User: The target is a Cro/Cl family transcriptional regulator: MAPNSLGEIIKKIRVPVVAEACGCSPRAIYKWIANGSLPRTDYTDETNYAEKIALASGGQFTAAQIREVSKPKAA

The starting antibody Fv is: VH: QVQLVQSGAEVKKPGASVKVSCKASGYTSTDAANHWVRQAPGQGLEWMGRITDYDSRKKYAPRLQDRVTMTRDTSTSTVYMELSSLRSEDTAVYYCARFDFSTEEMYWGQGTTVTVSS VL: DVVMTQSPLSLPVTLGQPASISCKSSQSLLIEEDYTGLHWFQQRPGQSPRRLIYKASERDSGVPDRFSGSGSGTDFTLKISRVEAEDVGVYYCMQTVTMVRTFGQGTRLEIK

Co-folded model of the target and the binder:
């Protein structure tokens, strides 16, 4: 079954693993889970967290899947 | 040590196409965006678009979207920009620029002059 | 598209004197709390552009400390505390708040 949310993906990989892969605090990862979205920088090509999460999953999820289930907050 | 080397100058007629290459050498990561920026004689800079390394995601400037194509060849660390249906106003120096998502470093090619004349 | 407006477009300066370049945007350039999508580039005569300042105020590697950037929201400034001969060129601001990047018109700095 394809994941329905960013939170499902991150929980499968584990928060500490995602935090280390992205170079972020676990607090930041919990914020992404709560928002259902990556930071807006991932959608303006300032960061590439979707790719780092995909790699941390061991190929279980792709960056495209991660971006598809995530939506940036409106400005 | 990272160096971007672009292909040589081109002279084209209206209606033709041009394909400019940009080869990265030295240490490069696969976590970068490859941008193209052009500059008409005596004018400012115009962003044309970008293609990403990992998944080849493309975004083009709306004014050029129907004429520009960006591609990459991972085996040679080369990105390409092709502009079709050339007009005289496409005469410009075309620059590639590479933004590394991890280091936030930015590198520029030397530029490629494209001249469109009848 | 986000419109970027620079002033002045031509800036003659006496060597050793300060210079200031303004860049205004048609919308806020704040992407995240600590991430402003406003960057400054220098293009010396006959050369490729070079980034000087990124994220409004961060000096790029190898850029002298006489260059500084400031501002927030829609109003930004590039300052050169003491202009040197090697500073001759055109300066551009650029926004990255949207994926479609846009530049200001450029400011030509000249020694008078």

Reply: All structures and binding effects here are computed from modelled interfaces, not measured.

User: The first round is H:Y54F, numbering sequentially along each chain (H: heavy, L: light, target residues unprefixed). This CDR-H2 tyrosine rests against target E51. Would the substitution disrupt binding?

Reply: No, predicted binding looks undisturbed. Phenylalanine keeps the E51 contact, so the hydroxyl seems dispensable. With no gain, the starting design remains the baseline.

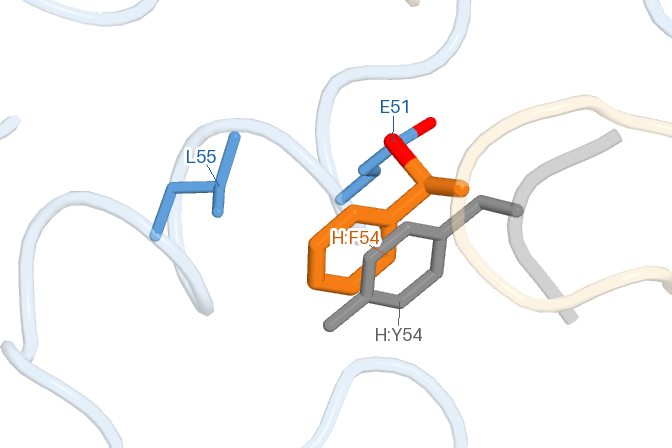
H:Y54F beside target E51 and L55, with the old side chain gray, the new one orange and target residues blue. These views use one predicted model apiece and draw its polar contacts as dashes; the text follows the consensus of the predictions, so the two can differ.

User: H:R57 forms a salt bridge with target D45 and lies against the like-charged R67, while L:I31 touches R40, T41 and E46. True or false: H:R57Y + L:I31W would cost some binding.

Reply: False; binding is predicted to be retained, and the baseline stands. H:Y57 lies against R67 without the D45 bridge, and L:W31 touches only R40. Among other shifts, H:D31 loses its salt bridge to K52. Relief of charge repulsion may offset the losses, but the substitutions cannot be judged separately.

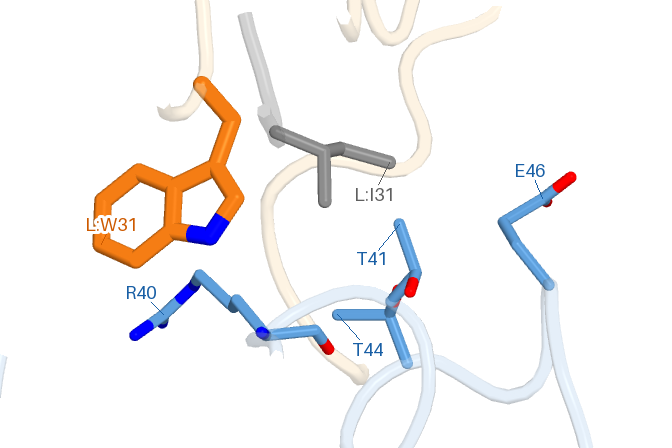
L:I31W with target R40, T41, T44 and E46.

User: Back to H:Y54 and its contact with E51: what's the binding outcome of H:Y54L?

Reply: No meaningful shift is predicted, so tyrosine stays. Leucine touches both E51 and L55, suggesting that an aliphatic side chain can stand in for the ring against this target helix.

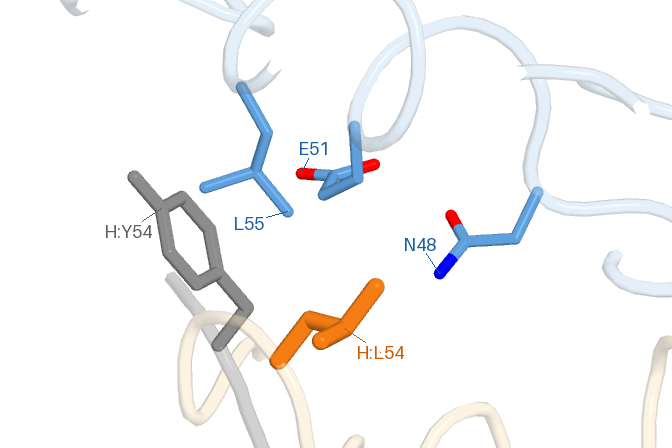
H:Y54L with target N48, E51 and L55.

User: H:F99 in CDR-H3 leans on target E46. Could H:F99Y weaken the interaction?

Reply: Unlikely; it is expected to stay similar. Tyrosine keeps the contact and adds a hydrogen bond to the E46 backbone, which perhaps only repays the cost of taking the hydroxyl out of water. The baseline is unchanged.

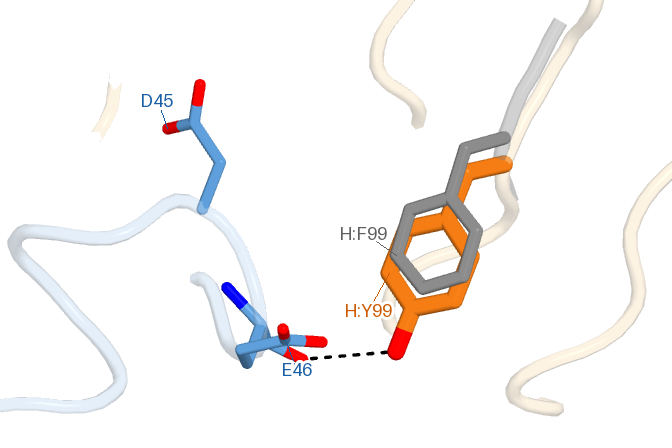
H:F99Y with target D45 and E46.

User: H:S102 grazes target K52, while L:T96 in CDR-L3 sits against E46 and hydrogen-bonds to it. Does the H:S102M + L:T96R variant hold on more tightly?

Reply: Seemingly not; its predicted grip loosens greatly, and the pair is dropped. No reliable bound arrangement emerges, so the new contacts are unknown. Arginine may be too long for the threonine's place despite complementing E46 in charge, though the methionine could also be responsible.

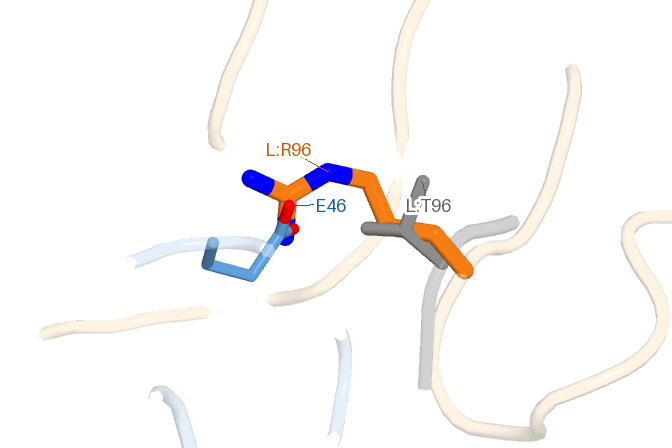
L:T96R overlaid on the baseline pose, with target E46.

User: H:D31 in CDR-H1 hydrogen-bonds to target N48 and forms a salt bridge with K52. Evaluate H:D31W: better binder, worse binder, or equivalent?

Reply: A far worse binder by prediction, so aspartate stays. The variant cannot be placed with confidence. A bulky indole probably fits poorly where a small carboxylate meets polar partners.

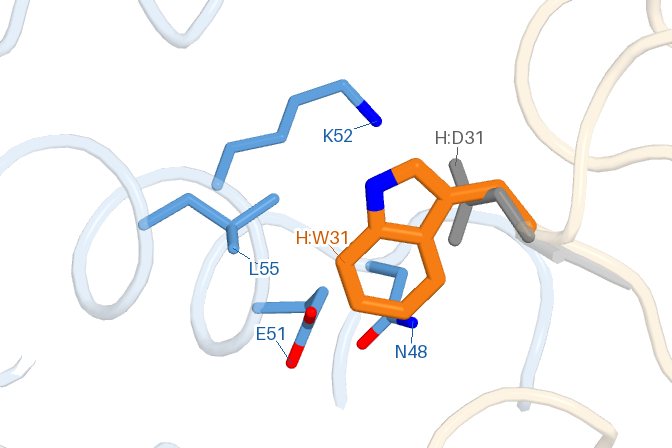
H:D31W overlaid on the baseline pose, with target N48, E51, K52 and L55.

User: L:H39 makes only glancing contact with target E46, and L:R101 hydrogen-bonds to the T44 backbone. Would L:H39N + L:R101L disrupt binding?

Reply: Yes, predicted binding is severely disrupted, and neither is kept. The pose is uncertain. Leucine's side chain cannot donate the hydrogen bond to the target loop, a plausible cause, but the asparagine's share is unknown.

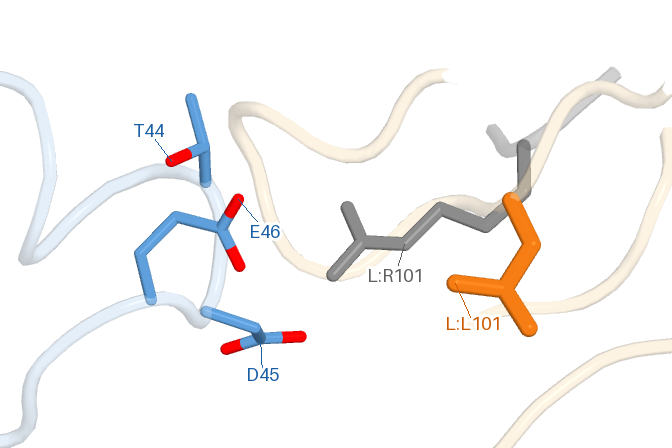
L:R101L overlaid on the baseline pose, with target T44, D45 and E46.

User: True or false: H:D31H, replacing the aspartate that engages N48 and K52, would cost some binding.

Reply: True, much of the computed binding is lost, and the baseline stands. There is no dependable pose to inspect. Histidine is smaller than tryptophan and can hydrogen-bond, so polarity alone seems insufficient; aspartate's charge or compact shape may matter.

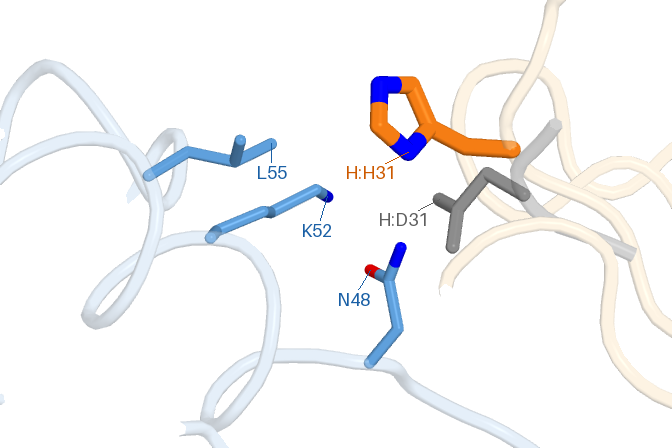
H:D31H with target N48, K52 and L55.

User: In CDR-H2, H:R50 and H:R57 both form salt bridges with target D45, and H:R57 also touches R67. What's the binding outcome of H:R50F + H:R57G?

Reply: A large predicted reduction, so both arginines stay. The modelled complex is too uncertain to give contacts. Stripping D45 of both positive partners is a likely cause, though neither substitution can be blamed alone.

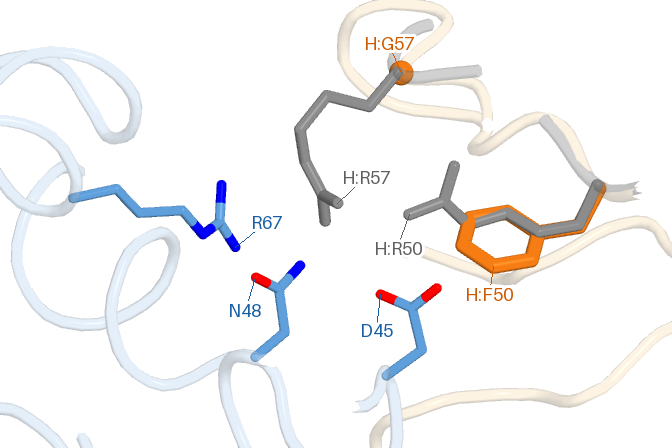
H:R50F + H:R57G overlaid on the baseline pose, with target D45, N48 and R67.

User: Could L:R101H, replacing just the CDR-L3 arginine bonded to the T44 backbone, weaken the interaction?

Reply: Yes, it is predicted to weaken it, and it is set aside. Its placement is unresolved, but histidine probably lacks the reach to replace that bond. This also fits the loss with the pair containing L:R101L.

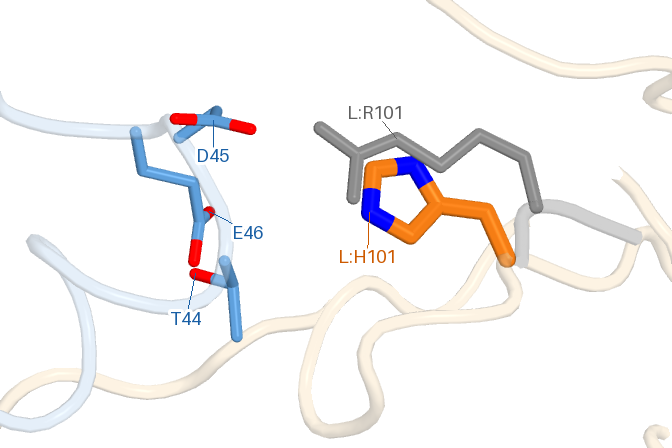
L:R101H with target T44, D45 and E46.

User: H:D31R reverses the charge of the residue that meets N48 and K52. Does this variant hold on more tightly?

Reply: Seemingly not; its modelled grip loosens, so aspartate stays. No trustworthy pose results. Arginine might repel K52, but since tryptophan and histidine also fare badly, the shared explanation is more likely the loss of a small, acidic hydrogen-bond acceptor.

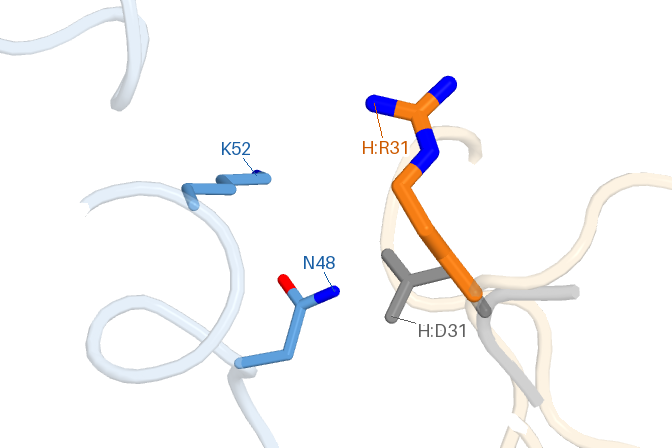
H:D31R with target N48 and K52.

User: H:F101 in CDR-H3 lies against the target loop at D45, T47 and N48. Evaluate H:F101Y: better binder, worse binder, or equivalent?

Reply: A far better binder in the predictions, and the new baseline. Tyrosine hydrogen-bonds to D45 and rests against E46, T47 and N48. Elsewhere, H:R57 gains a salt bridge to E51 and H:F99 loses contact with E46. The hydroxyl probably helps by giving this polar loop a partner while the ring preserves the packing.

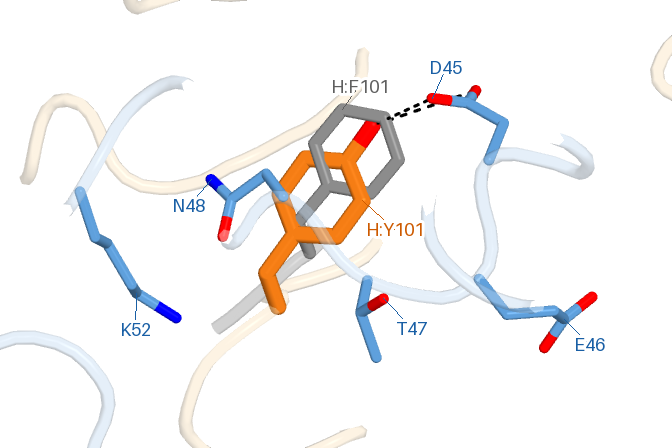
H:F101Y with target D45, E46, T47, N48 and K52.

User: In this baseline, L:M99 in CDR-L3 sits against target T44. Would L:M99Y disrupt binding?

Reply: Yes, computed binding is badly disrupted, so methionine stays. Tyrosine only brushes T44 and D45, while H:Y101 loses its hydrogen bond to D45 and L:R101 loses one to the D45 backbone. The rigid ring may unsettle a loop that flexible methionine accommodates.

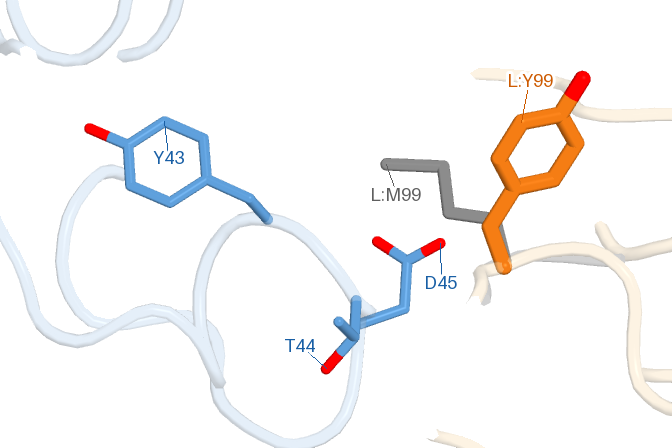
L:M99Y with target Y43, T44 and D45.

User: H:T52 in CDR-H2 has no consistent contact with the target. True or false: H:T52L would cost some binding.

Reply: True, the predicted loss is large, and threonine stays. Leucine just skims D45 and E51. The bridge from H:D31 to K52 disappears, and H:Y101 bonds to the backbone of D45 instead of its side chain. A larger, nonpolar residue may sit poorly beside these carboxylates, though the contacts do not clearly explain so large a drop.

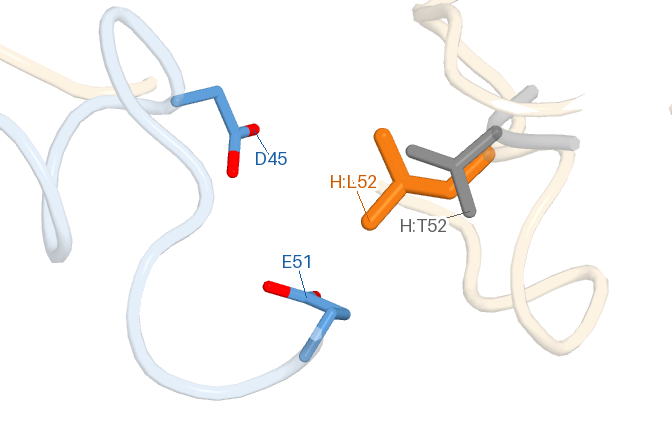
H:T52L with target D45 and E51.

User: H:Y54 now touches both E51 and L55 on the target. What's the binding outcome of H:Y54N?

Reply: A predicted reduction, leaving the baseline as it is. Asparagine keeps the E51 contact but loses L55. Nearby, H:R57 loses its bridge to E51 while H:D55 gains one to R67. Since phenylalanine and leucine are tolerated in the starting design, this position seems to need hydrophobic bulk.

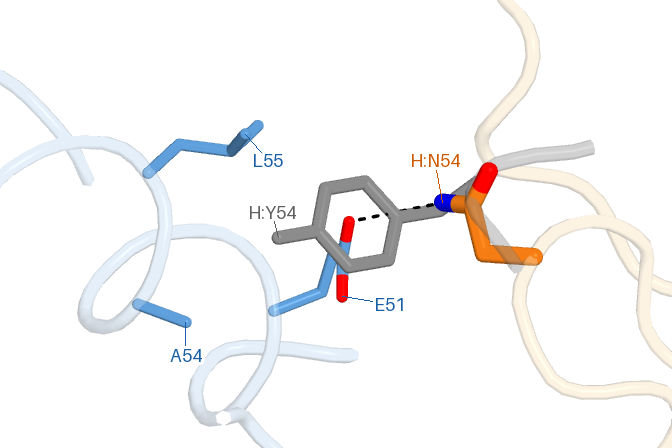
H:Y54N with target E51, A54 and L55.

User: L:I31 in CDR-L1 currently contacts target R40, T41, T44 and E46. Could L:I31L weaken the interaction?

Reply: Unlikely; it is predicted to strengthen it, and L:I31L joins the baseline. Leucine touches only R40 and T41. The H:Y101 hydrogen bond moves to the D45 backbone, L:R101 loses its bond to that backbone, and L:E32 stops packing against R40. Leucine's different branching may fit more comfortably, but the contacts do not explain the gain.

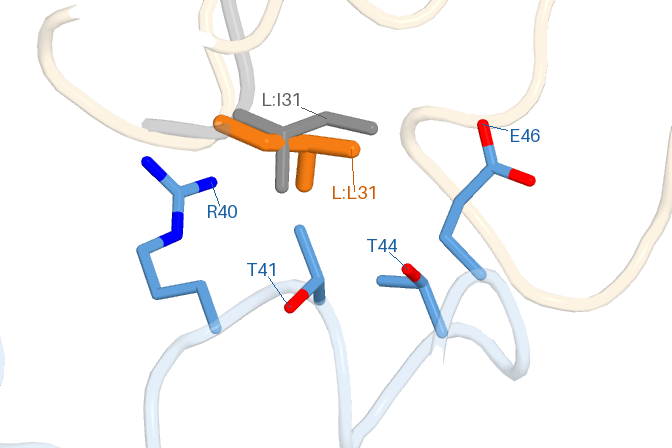
L:I31L with target R40, T41, T44 and E46.

User: H:A33 in CDR-H1 makes no lasting target contact, while H:R57 forms salt bridges with D45 and E51, close to the positive R67. Does the H:A33R + H:R57Y variant hold on more tightly?

Reply: Seemingly yes; predicted binding improves, and both are carried forward. H:R33 lies against D45 and forms salt bridges with D45 and E51, while H:Y57 rests on R67. H:Y54 trades its L55 contact for A63. The pair plausibly relocates a positive charge, keeping the acids paired while easing repulsion from R67. Neither substitution appears alone, so the credit belongs to the pair.

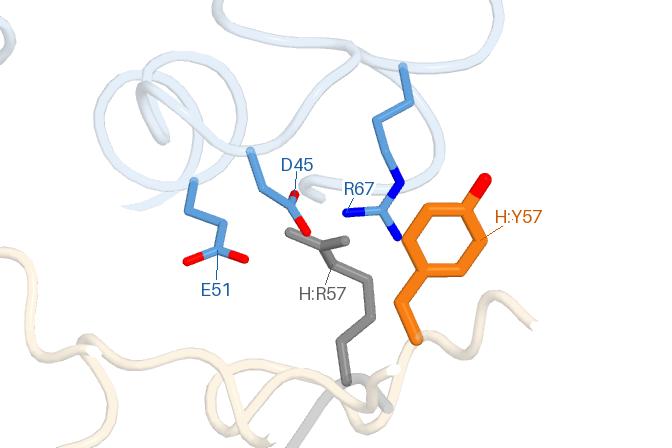
H:R57Y with target D45, E51 and R67.

User: Which design comes out best overall?

Reply: The one carrying H:A33R + H:R57Y + H:F101Y + L:I31L. It is predicted to bind far better than the start, with a confidently modelled interface.

Its sequence is: VH: QVQLVQSGAEVKKPGASVKVSCKASGYTSTDARNHWVRQAPGQGLEWMGRITDYDSYKKYAPRLQDRVTMTRDTSTSTVYMELSSLRSEDTAVYYCARFDYSTEEMYWGQGTTVTVSS VL: DVVMTQSPLSLPVTLGQPASISCKSSQSLLLEEDYTGLHWFQQRPGQSPRRLIYKASERDSGVPDRFSGSGSGTDFTLKISRVEAEDVGVYYCMQTVTMVRTFGQGTRLEIK

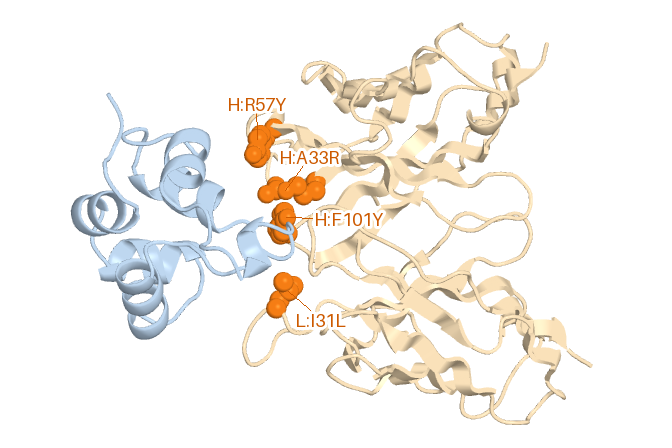
The whole final complex, with the target pale blue, the binder pale orange and side chains that differ from the start as orange spheres.

User: What does this target want from a binder?

Reply: The predictions favor hydrogen-bond donors and positive charge around the acidic target loop from T44 to N48. Tyrosine at H:101 supplies both packing and a hydrogen bond there. H:R33 and H:R50 pair with D45, with H:R33 also reaching E51. L:T96, L:H39 and L:Y35 hydrogen-bond to E46, the long L:R101 reaches the T44 backbone, and the small, acidic H:D31 engages N48.

Around these polar contacts, they favor well-fitted packing: flexible methionine at L:99, leucine at L:31 against R40 and T41, a sizeable hydrophobic residue at H:54, and neutral tyrosine at H:57 beside R67 when H:R33 supplies the charge.

They disfavor large or positive replacements for H:D31, a shorter side chain at L:101, tyrosine at L:99, leucine at H:52 and asparagine at H:54. The pairs H:R50F + H:R57G and H:S102M + L:T96R are also predicted to cost much of the binding.